# Fitting a minibinder to a DUF177 domain

The binder covers a mixed surface on a DUF177 domain-containing protein from Ammoniphilus. A target helix exposes leucines and a glutamine, with an acidic patch on one side and a tyrosine-bearing loop on the other.

Target sequence: MKILVNELEKVQGQRQQLEGPVITKGIKYPHLQFENFTFMGQAQKIAELVDVAGDLSGAIKTGCSRCATPTTYDFSTSFSEQFSDQIEQVDDDEDEAESEIIPYQGVEIDLTPYFRQTILLDMPQIYLCSDTCKGLCPTCGTNWNEQTCSCNNERIDPRLADLALFFKKDKE

Starting 72-residue minibinder: RLSKRLQKIREMLQRFPNANKGNFTEEDFKQAENVVEQVLEYNPGHSKRFRKKAKKILKEFPEEFLKRKKKQ

A model of the two together, with the target as the first chain:
Amino acid sequence: MKILVNELEKVQGQRQQLEGPVITKGIKYPHLQFENFTFMGQAQKIAELVDVAGDLSGAIKTGCSRCATPTTYDFSTSFSEQFSDQIEQVDDDEDEAESEIIPYQGVEIDLTPYFRQTILLDMPQIYLCSDTCKGLCPTCGTNWNEQTCSCNNERIDPRLADLALFFKKDKE
Amino acid sequence: RLSKRLQKIREMLQRFPNANKGNFTEEDFKQAENVVEQVLEYNPGHSKRFRKKAKKILKEFPEEFLKRKKKQ
């Protein structure tokens, strides 16, 4: 999705609808599928500032983090960024403040990198099939949401861990 | 005080520990690093100071959880 800055300039001060599909193909994240991502918002240019605001939404398909059951997460977040071609530097000498305004050059602004950034930063790191997911047995892999098992899953005594290292070193 | 984008990086990192009732793993750190590197790949509109701060947040956040065991 690209903003044509000269078109915003022609209607300076008026919010223009900016809606469409968001390209997520470039996002590199293992075991996640990003589907049907859409931006719905507005853009405007007031003086040298190009302001873009709206909502990013889509679906993230993956396996449940606890039981691996296929799960769809409905993603939605807000997007708000400002751009200017009048910014030569963005550095602060004292590290106390940074410009929130993104520099650009030319007559187009490609929003795709900033959409991808927002998705990556706002998405969850855990995906559950349900808030009450019981997970899998760490010994036998039984899905505790559906069945029980007879495994004893007490934690391993730390003193016995040294014996495991001994066997591994001896290559028995 | 952090900029909006730097604060989002820190918030993203905080979501990793909440997923695990155990330790923040080396895999979680590598995934967080992958996210930060992709964030830093966009247009050259970000200063080198922003990039330095983003990498600093990444390295400092997991130190208490990811103190590497010395290989002895």
């Amino acid at each position: 999705m690209k903003i044509l800055v000269n078109e915003l300039e022609k209607v300076q001060g008026q919010r223009q609808q900016l809606e469409g599909p968001v390209i997520t193909k470039g996002i590199k994240y293992p075991h996640l599928q990003f589907e049907n991502f859409t931006f719905m918002g507005q853009a405007q240019k007031i003086a040298e500032l190009v302001d873009v605001a709206g909502d990013l939404s889509g679906a993230i398909k993956t396996g449940c983090s606890r039981c691996a059951t296929p799960t769809t997460y409905d993603f939605s977040t807000s997007f708000s960024e400002q751009f200017s071609d009048q910014i030569e530097q963005v550095d602060d000498d004292e590290d106390e403040a940074e410009s929130e305004i993104i520099p650009y050059q030319g007559v187009e602004i490609d929003l795709t990198p900033y959409f991808r950034q927002t998705i990556l930063l706002d998405m969850p790191q855990i995906y559950l099939c349900s808030d009450t997911c019981k997970g899998l047995c760490p010994t036998c892999g039984t899905n505790w949401n559906e069945q029980t098992c007879s495994c004893n899953n007490e934690r391993i005594d730390p003193r016995l861990a040294d014996l495991a290292l001994f066997f591994k070193k001896d290559k028995e | 005080r952090l900029s909006k984008r730097l604060q989002k990086i820190r918030e993203m990192l905080q979501r990793f520990p909440n997923a695990n009732k155990g330790n923040f793993t080396e895999e979680d750190f590598k995934q967080a690093e992958n996210v930060v590197e992709q964030v830093l790949e966009y247009n050259p509109g970000h200063s080198k100071r922003f990039r330095k701060k983003a990498k600093k947040i990444l390295k400092e956040f997991p130190e208490e959880f990811l103190k590497r065991k010395k290989k002895q």

All structures here are modeled, so read every effect on binding as a prediction rather than a measurement.

Binder helix 1 runs past target Glu81, Glu100, Leu121 and Asp122, while helix 2 lies against target Tyr29, Gln117 and Leu120. Each candidate is built on, and compared with, the best design so far, called the template. Residues belong to the binder unless marked as the target's.

## Helix 1 and the loop after it

Following Leu6→Trp/Asn20→Pro, the binder is predicted to hold the target less tightly. Neither position makes steady contact before or after, so the contacts do not explain the loss. A bulky ring or rigid proline may disturb the binder's own fold.

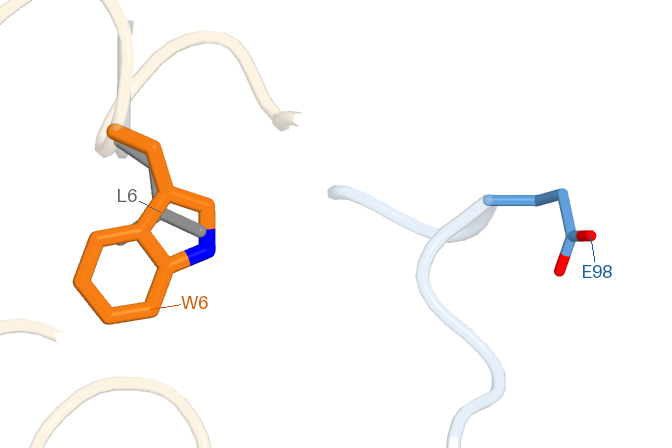
Leu6→Trp beside target Glu98, with the old side chain gray, the new one orange and target residues blue. Throughout, dashed lines are the polar contacts of just the one model drawn; a bond that most other predictions lack is treated as absent in the text.

In the next candidate, Arg5→Lys/Phe16→Leu/Gln38→Gly/Ser47→Asn sharply reduces predicted binding. Lys5 keeps the salt bridge to target Glu81, and Leu16 still meets target Gln125. Gly38, however, loses glutamine's hydrogen bond to the target Lys28 backbone and most of its packing against target Leu120. The pose shifts, plausibly because helix 2 has lost an anchor.

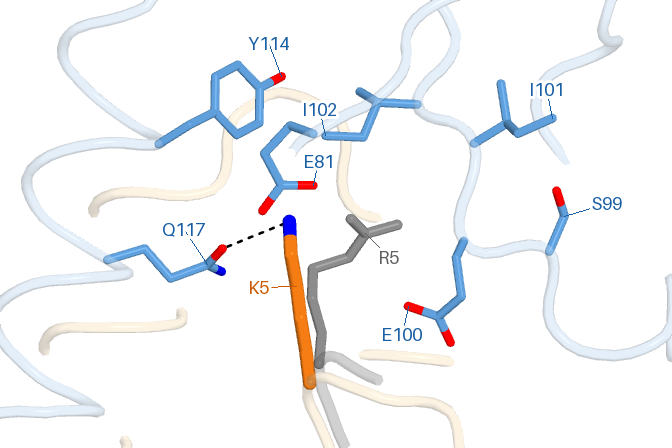
Arg5→Lys near target Glu81, Ile102 and Gln117.

Bearing Lys4→Phe/Leu6→Ala/Phe50→Met/Lys53→Val, the binder is expected to bind less strongly. Phe4 lacks lysine's hydrogen bond to the target Ser80 backbone, Val53 gives up a salt bridge to target Asp95, and the pose moves. Removing positive charges beside an acidic patch is a likely cost. The starting design remains the template.

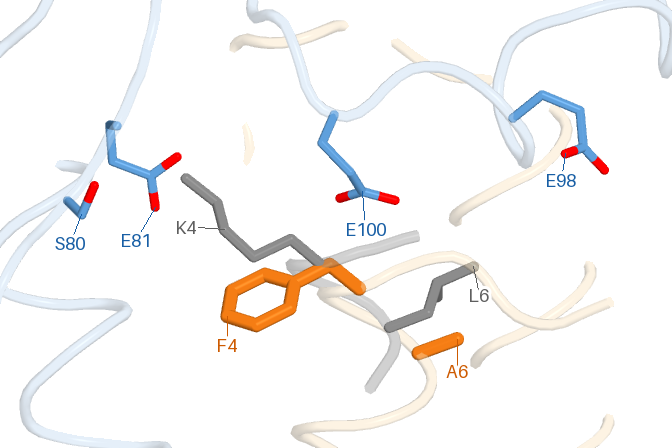
Lys4→Phe/Leu6→Ala near target Ser80, Glu81 and Glu100.

## The face of helix 2

The model flags Gln31→Leu/Glu33→Lys/Tyr42→Phe/Gly45→His as a likely affinity gain. Leu31 extends glutamine's contact with target Tyr29 to target Pro30. Where tyrosine lay against target Gln117, Phe42 rests on target Pro113, Arg116 and Leu120. Lys33 and His45 make little or no contact. Better nonpolar packing probably helps, though no swap is isolated. All four enter the template.

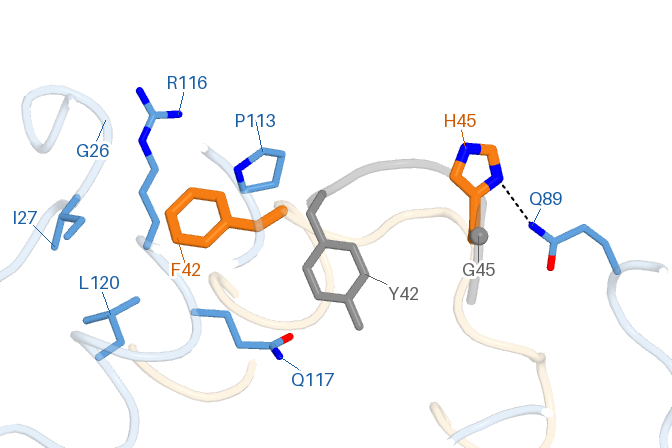
Tyr42→Phe/Gly45→His with target Gln89, Pro113, Arg116 and Leu120.

Following Phe16→Met/Val39→Thr, modeled binding is much weaker. Met16 still lies against target Gln125. Thr39 gains a backbone hydrogen bond with target Gln117 but loses valine's packing on target Leu121, and Asn43 loses its hydrogen bond to target Gln117. Threonine is about valine's size, so its hydroxyl may be unwelcome beside the leucine.

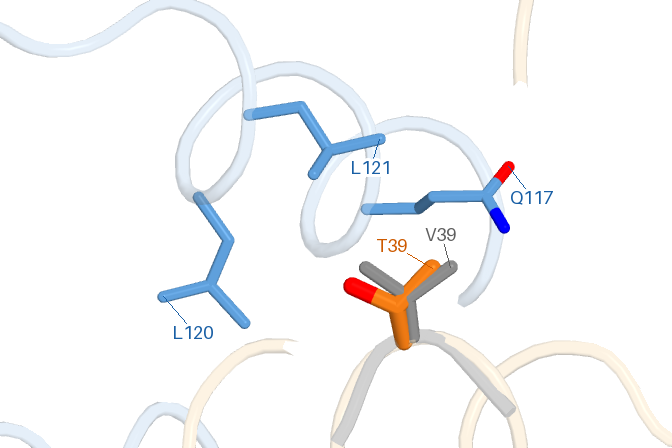
Val39→Thr beside target Gln117, Leu120 and Leu121.

In this candidate, Phe16→Trp/Val39→Ala/Phe42→Tyr/Arg49→Tyr lowers predicted binding. Tyr42 adds hydrogen bonds to the backbone of target Gly26 and Ile27, and Tyr49 meets target Asp95 and Glu96. But the smaller Ala39 no longer reaches target Gln117, and Lys8, Arg15 and Asn34 all lose contacts. Local gains apparently fail to offset looser seating elsewhere.

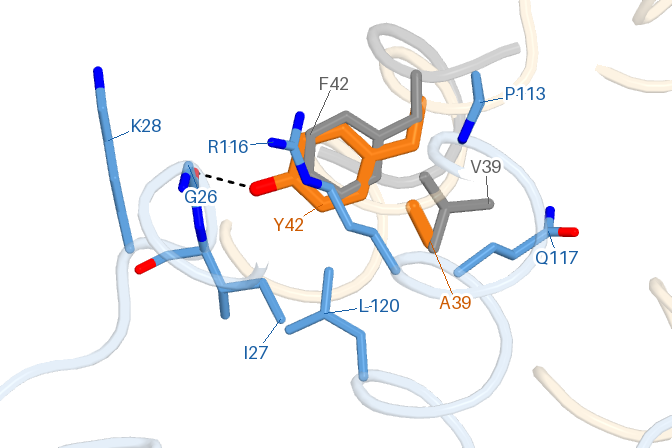
Phe42→Tyr/Val39→Ala near target Gly26, Ile27, Gln117 and Leu120.

## Helix 1 at the acidic patch

Bearing Arg1→Gly/Arg5→Ser, the binder has about the same predicted strength. Ser5 trades arginine's salt bridge to target Glu81 for a hydrogen bond to target Gln117, while the first three residues form new hydrogen bonds with target Glu100. These may compensate, suggesting that the salt bridge is replaceable. The template is unchanged.

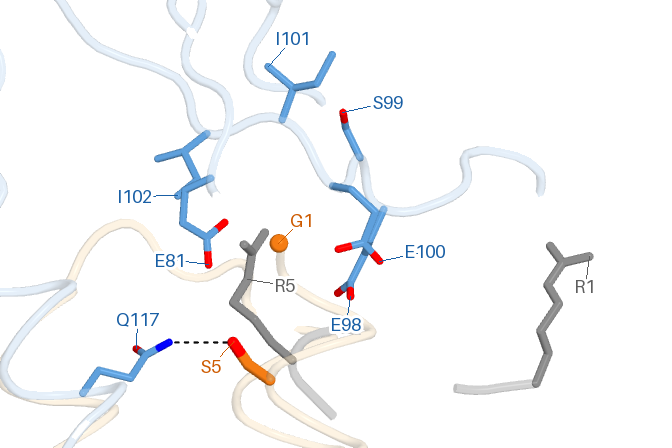
Arg1→Gly/Arg5→Ser near target Glu81, Glu100 and Gln117.

The model flags Arg5→Tyr/Met12→Glu/Arg15→His/His46→Leu as a large affinity loss. It finds no reliable placement, so only the old contacts can guide us. Met12 lay on target Leu121, and Arg15 hydrogen-bonded to the backbone of target Leu121 and Met123. A charge against that leucine and a shorter side chain at 15 could both hurt.

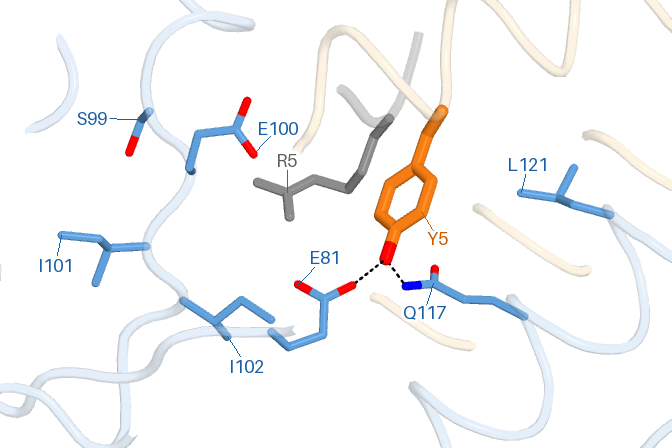
Arg5→Tyr near target Glu81, Ile102 and Gln117.

## Around target Leu121 and Tyr29

Following Ile9→Val/Val39→Ile, the binder is expected to bind less tightly. Position 9 only grazes target Leu121 either way. Ile39 keeps valine's partners and adds target Leu120, yet Arg15 stops packing on target Asp122. The extra carbon may crowd the interface, a reminder that touching more need not mean fitting better.

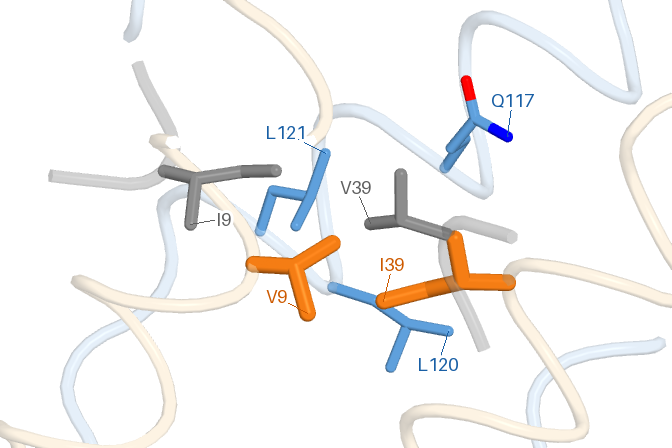
Val39→Ile/Ile9→Val beside target Gln117, Leu120 and Leu121.

Here, Lys4→Val/Lys8→Gln/Ile9→Thr/Leu31→Lys greatly reduces computed binding. Val4 loses the hydrogen bonds to target Ser80 and Glu100. Neutral Gln8 still meets target Leu121 but cannot keep the salt bridge to target Asp122, and Lys31 loses target Pro30. The damage probably accumulates across these sites.

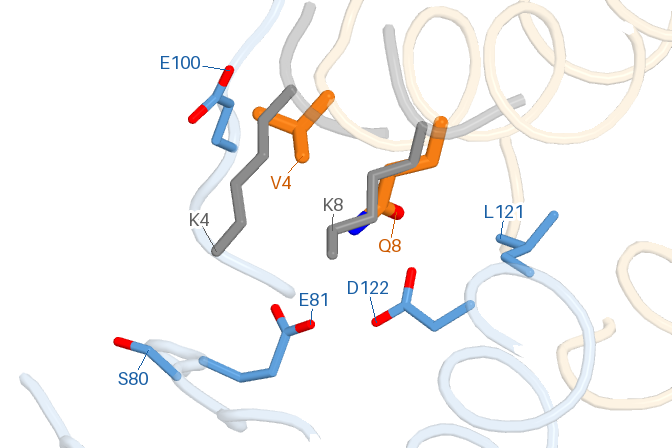
Lys4→Val/Lys8→Gln with target Ser80, Glu100, Leu121 and Asp122.

Bearing Arg1→Gln/Leu31→Glu, the binder is predicted to bind less strongly. Arg1 was only brushing the target, whereas Leu31 covered target Tyr29 and Pro30. Glu31 leaves the proline and scarcely reaches the tyrosine. As with lysine, a charged side chain seems a poor partner for these rings.

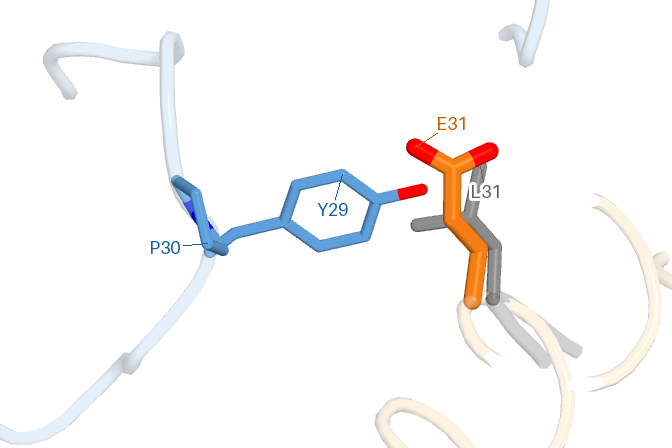
Leu31→Glu beside target Tyr29 and Pro30.

## Either side of target Gln117

The model flags Ser3→Thr/Arg5→His as a likely affinity gain. Thr3, with its extra methyl, packs against target Glu100, which serine only skimmed. His5 replaces arginine's salt bridge and its contacts with target Ser99 and Ile102 with hydrogen bonds to target Glu81 and Gln117. The compact ring may suit the space between them, though either swap could be responsible. Both join the template.

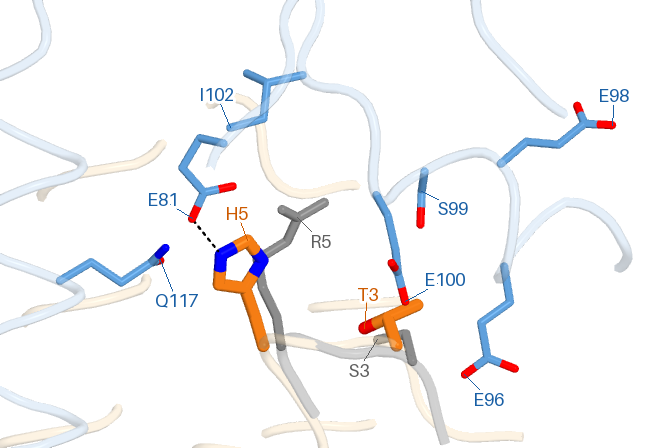
Arg5→His/Ser3→Thr with target Glu81, Glu100 and Gln117.

Following Leu6→Met/Pro17→Val/Phe42→Lys/Arg49→Tyr, predicted binding weakens. In this template Phe42 rests on target Gly26, Arg116 and Leu120, but Lys42 merely brushes target Pro113. Val17 also loses proline's contact with target Ile126. A flexible, positive chain is probably a poor substitute for a ring beside an arginine and a leucine.

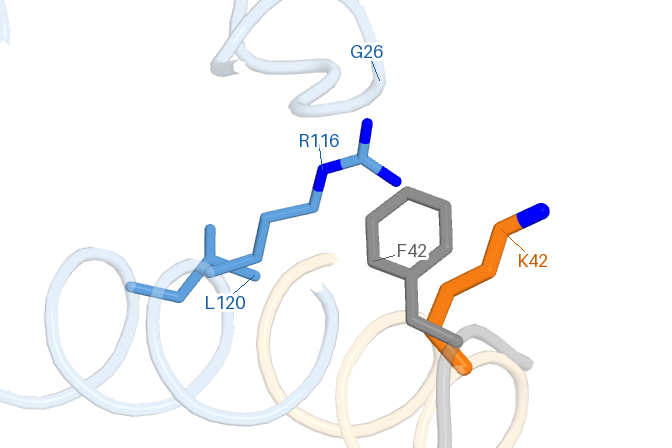
Phe42→Lys near target Gly26, Arg116 and Leu120.

In this candidate, Lys8→Ala/Phe42→Leu/His46→Ser/Lys48→Pro cuts modeled binding steeply. Ala8 loses the salt bridge to target Asp122, Ser46 loses histidine's hydrogen bond to target Gln117, and Leu42 retains only target Arg116. Leucine seems too small to replace the ring, and Pro48, which makes no steady contact, may strain helix 3.

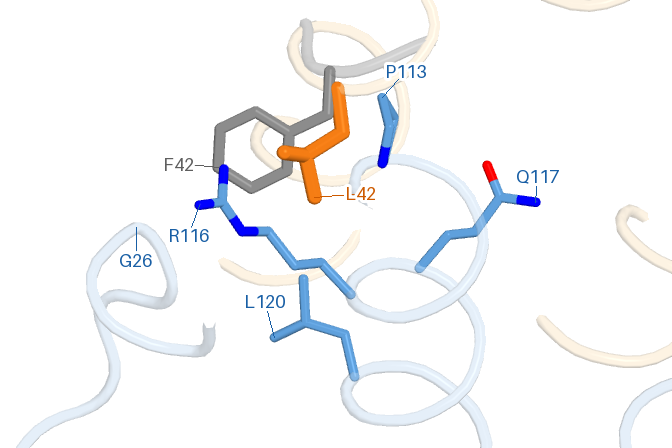
Phe42→Leu near target Gly26, Arg116 and Leu120.

Bearing Thr3→Ser/Phe16→Met/Val39→Ile/Asn43→Asp, the binder is expected to bind far less strongly. Asp43 turns from target Gln117 to target Tyr114, His5 also loses its hydrogen bond to that glutamine, and Ser3 eases off target Glu100. With Ile39 present, Arg15 again stops packing on target Asp122. Disrupted bonding around the glutamine plausibly contributes.

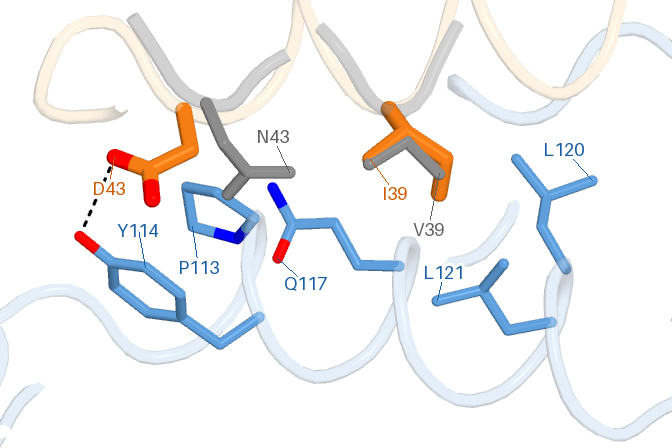
Val39→Ile/Asn43→Asp near target Tyr114, Gln117 and Leu121.

## Where both helices meet the target leucines

The model flags Leu6→Arg/Ile9→Pro/Phe16→Tyr/Val39→Ala as a large affinity loss, with no dependable pose to inspect. Proline cannot donate the backbone hydrogen bond a helix needs, so Pro9 may break helix 1. Ala39 also shortens a side chain that covered target Gln117 and Leu121.

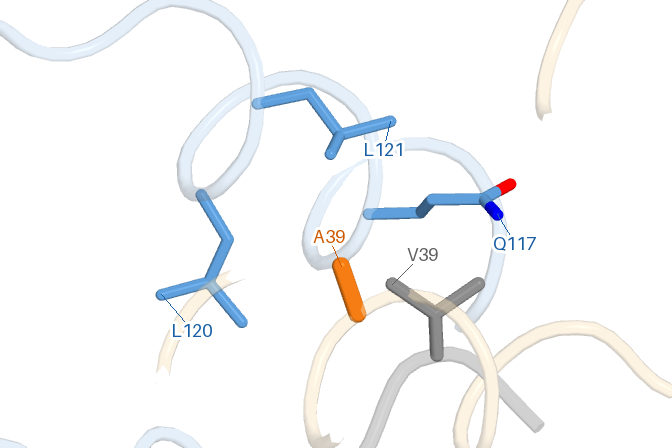
Val39→Ala beside target Gln117, Leu120 and Leu121.

Following Arg1→Glu/Arg15→Ile/Phe16→Trp/Gln38→Asn, predicted binding is much weaker, and the binder's position is again uncertain. Isoleucine cannot make Arg15's side-chain hydrogen bonds, and asparagine may be too short to reach the target Lys28 backbone as Gln38 did. Both helices could thus lose an anchor.

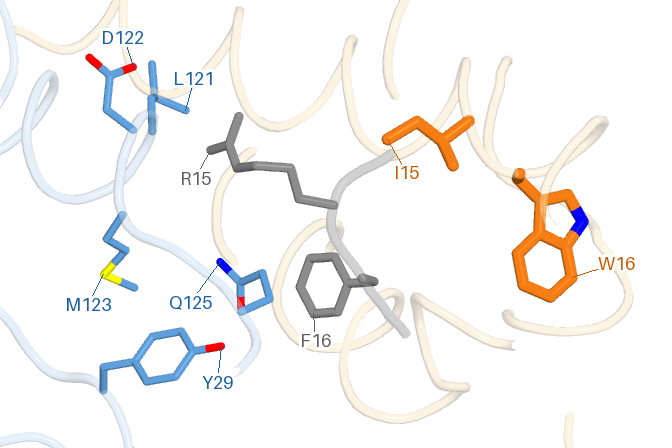
Arg15→Ile/Phe16→Trp, overlaid on the template's pose, near target Leu121, Asp122, Met123 and Gln125.

## What this surface asks of a binder

The best design carries Ser3→Thr/Arg5→His/Gln31→Leu/Glu33→Lys/Tyr42→Phe/Gly45→His. It has a confidently modeled interface and is predicted to bind far better than the start.

Final sequence: RLTKHLQKIREMLQRFPNANKGNFTEEDFKLAKNVVEQVLEFNPHHSKRFRKKAKKILKEFPEEFLKRKKKQ

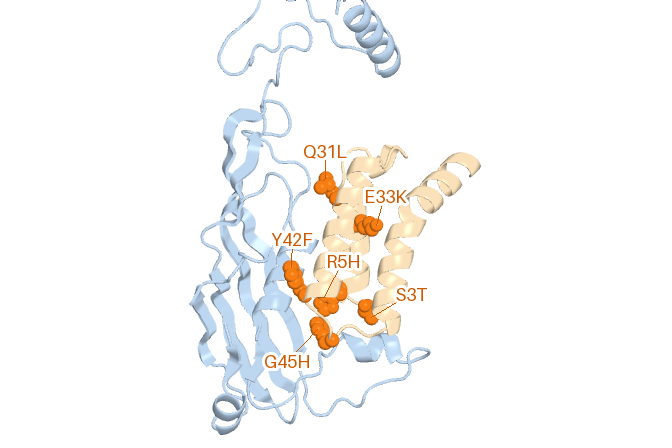
The final complex, with the target pale blue, the binder pale orange and side chains that differ from the start as orange spheres.

Because every candidate combines swaps, preferences at single positions are inferences. Along helix 2, the predictions favor nonpolar side chains of the right size: Leu31 on target Tyr29 and Pro30, Val35 on target Tyr29 and Leu120, Val39 on target Gln117 and Leu121, and an aromatic ring at 42, phenylalanine in the best design, on target Arg116 and Leu120.

Around these, they favor polar anchors. Lys4 and Lys8 pair with target Glu81 and Asp122, while long Arg15 and Gln38 reach the target's backbone. His5, Asn43 and His46 hydrogen-bond to target Gln117. At the edges, Thr3 rests on target Glu100 and Phe16 on target Gln125.

The predictions argue against charges at 12, 31 or 42, prolines within helices, neutralizing Lys4 or Lys8, and shortening the anchors at 15 and 38. They also favor leaving Val39 alone, since every candidate with a smaller, larger or more polar residue there is predicted to bind more weakly.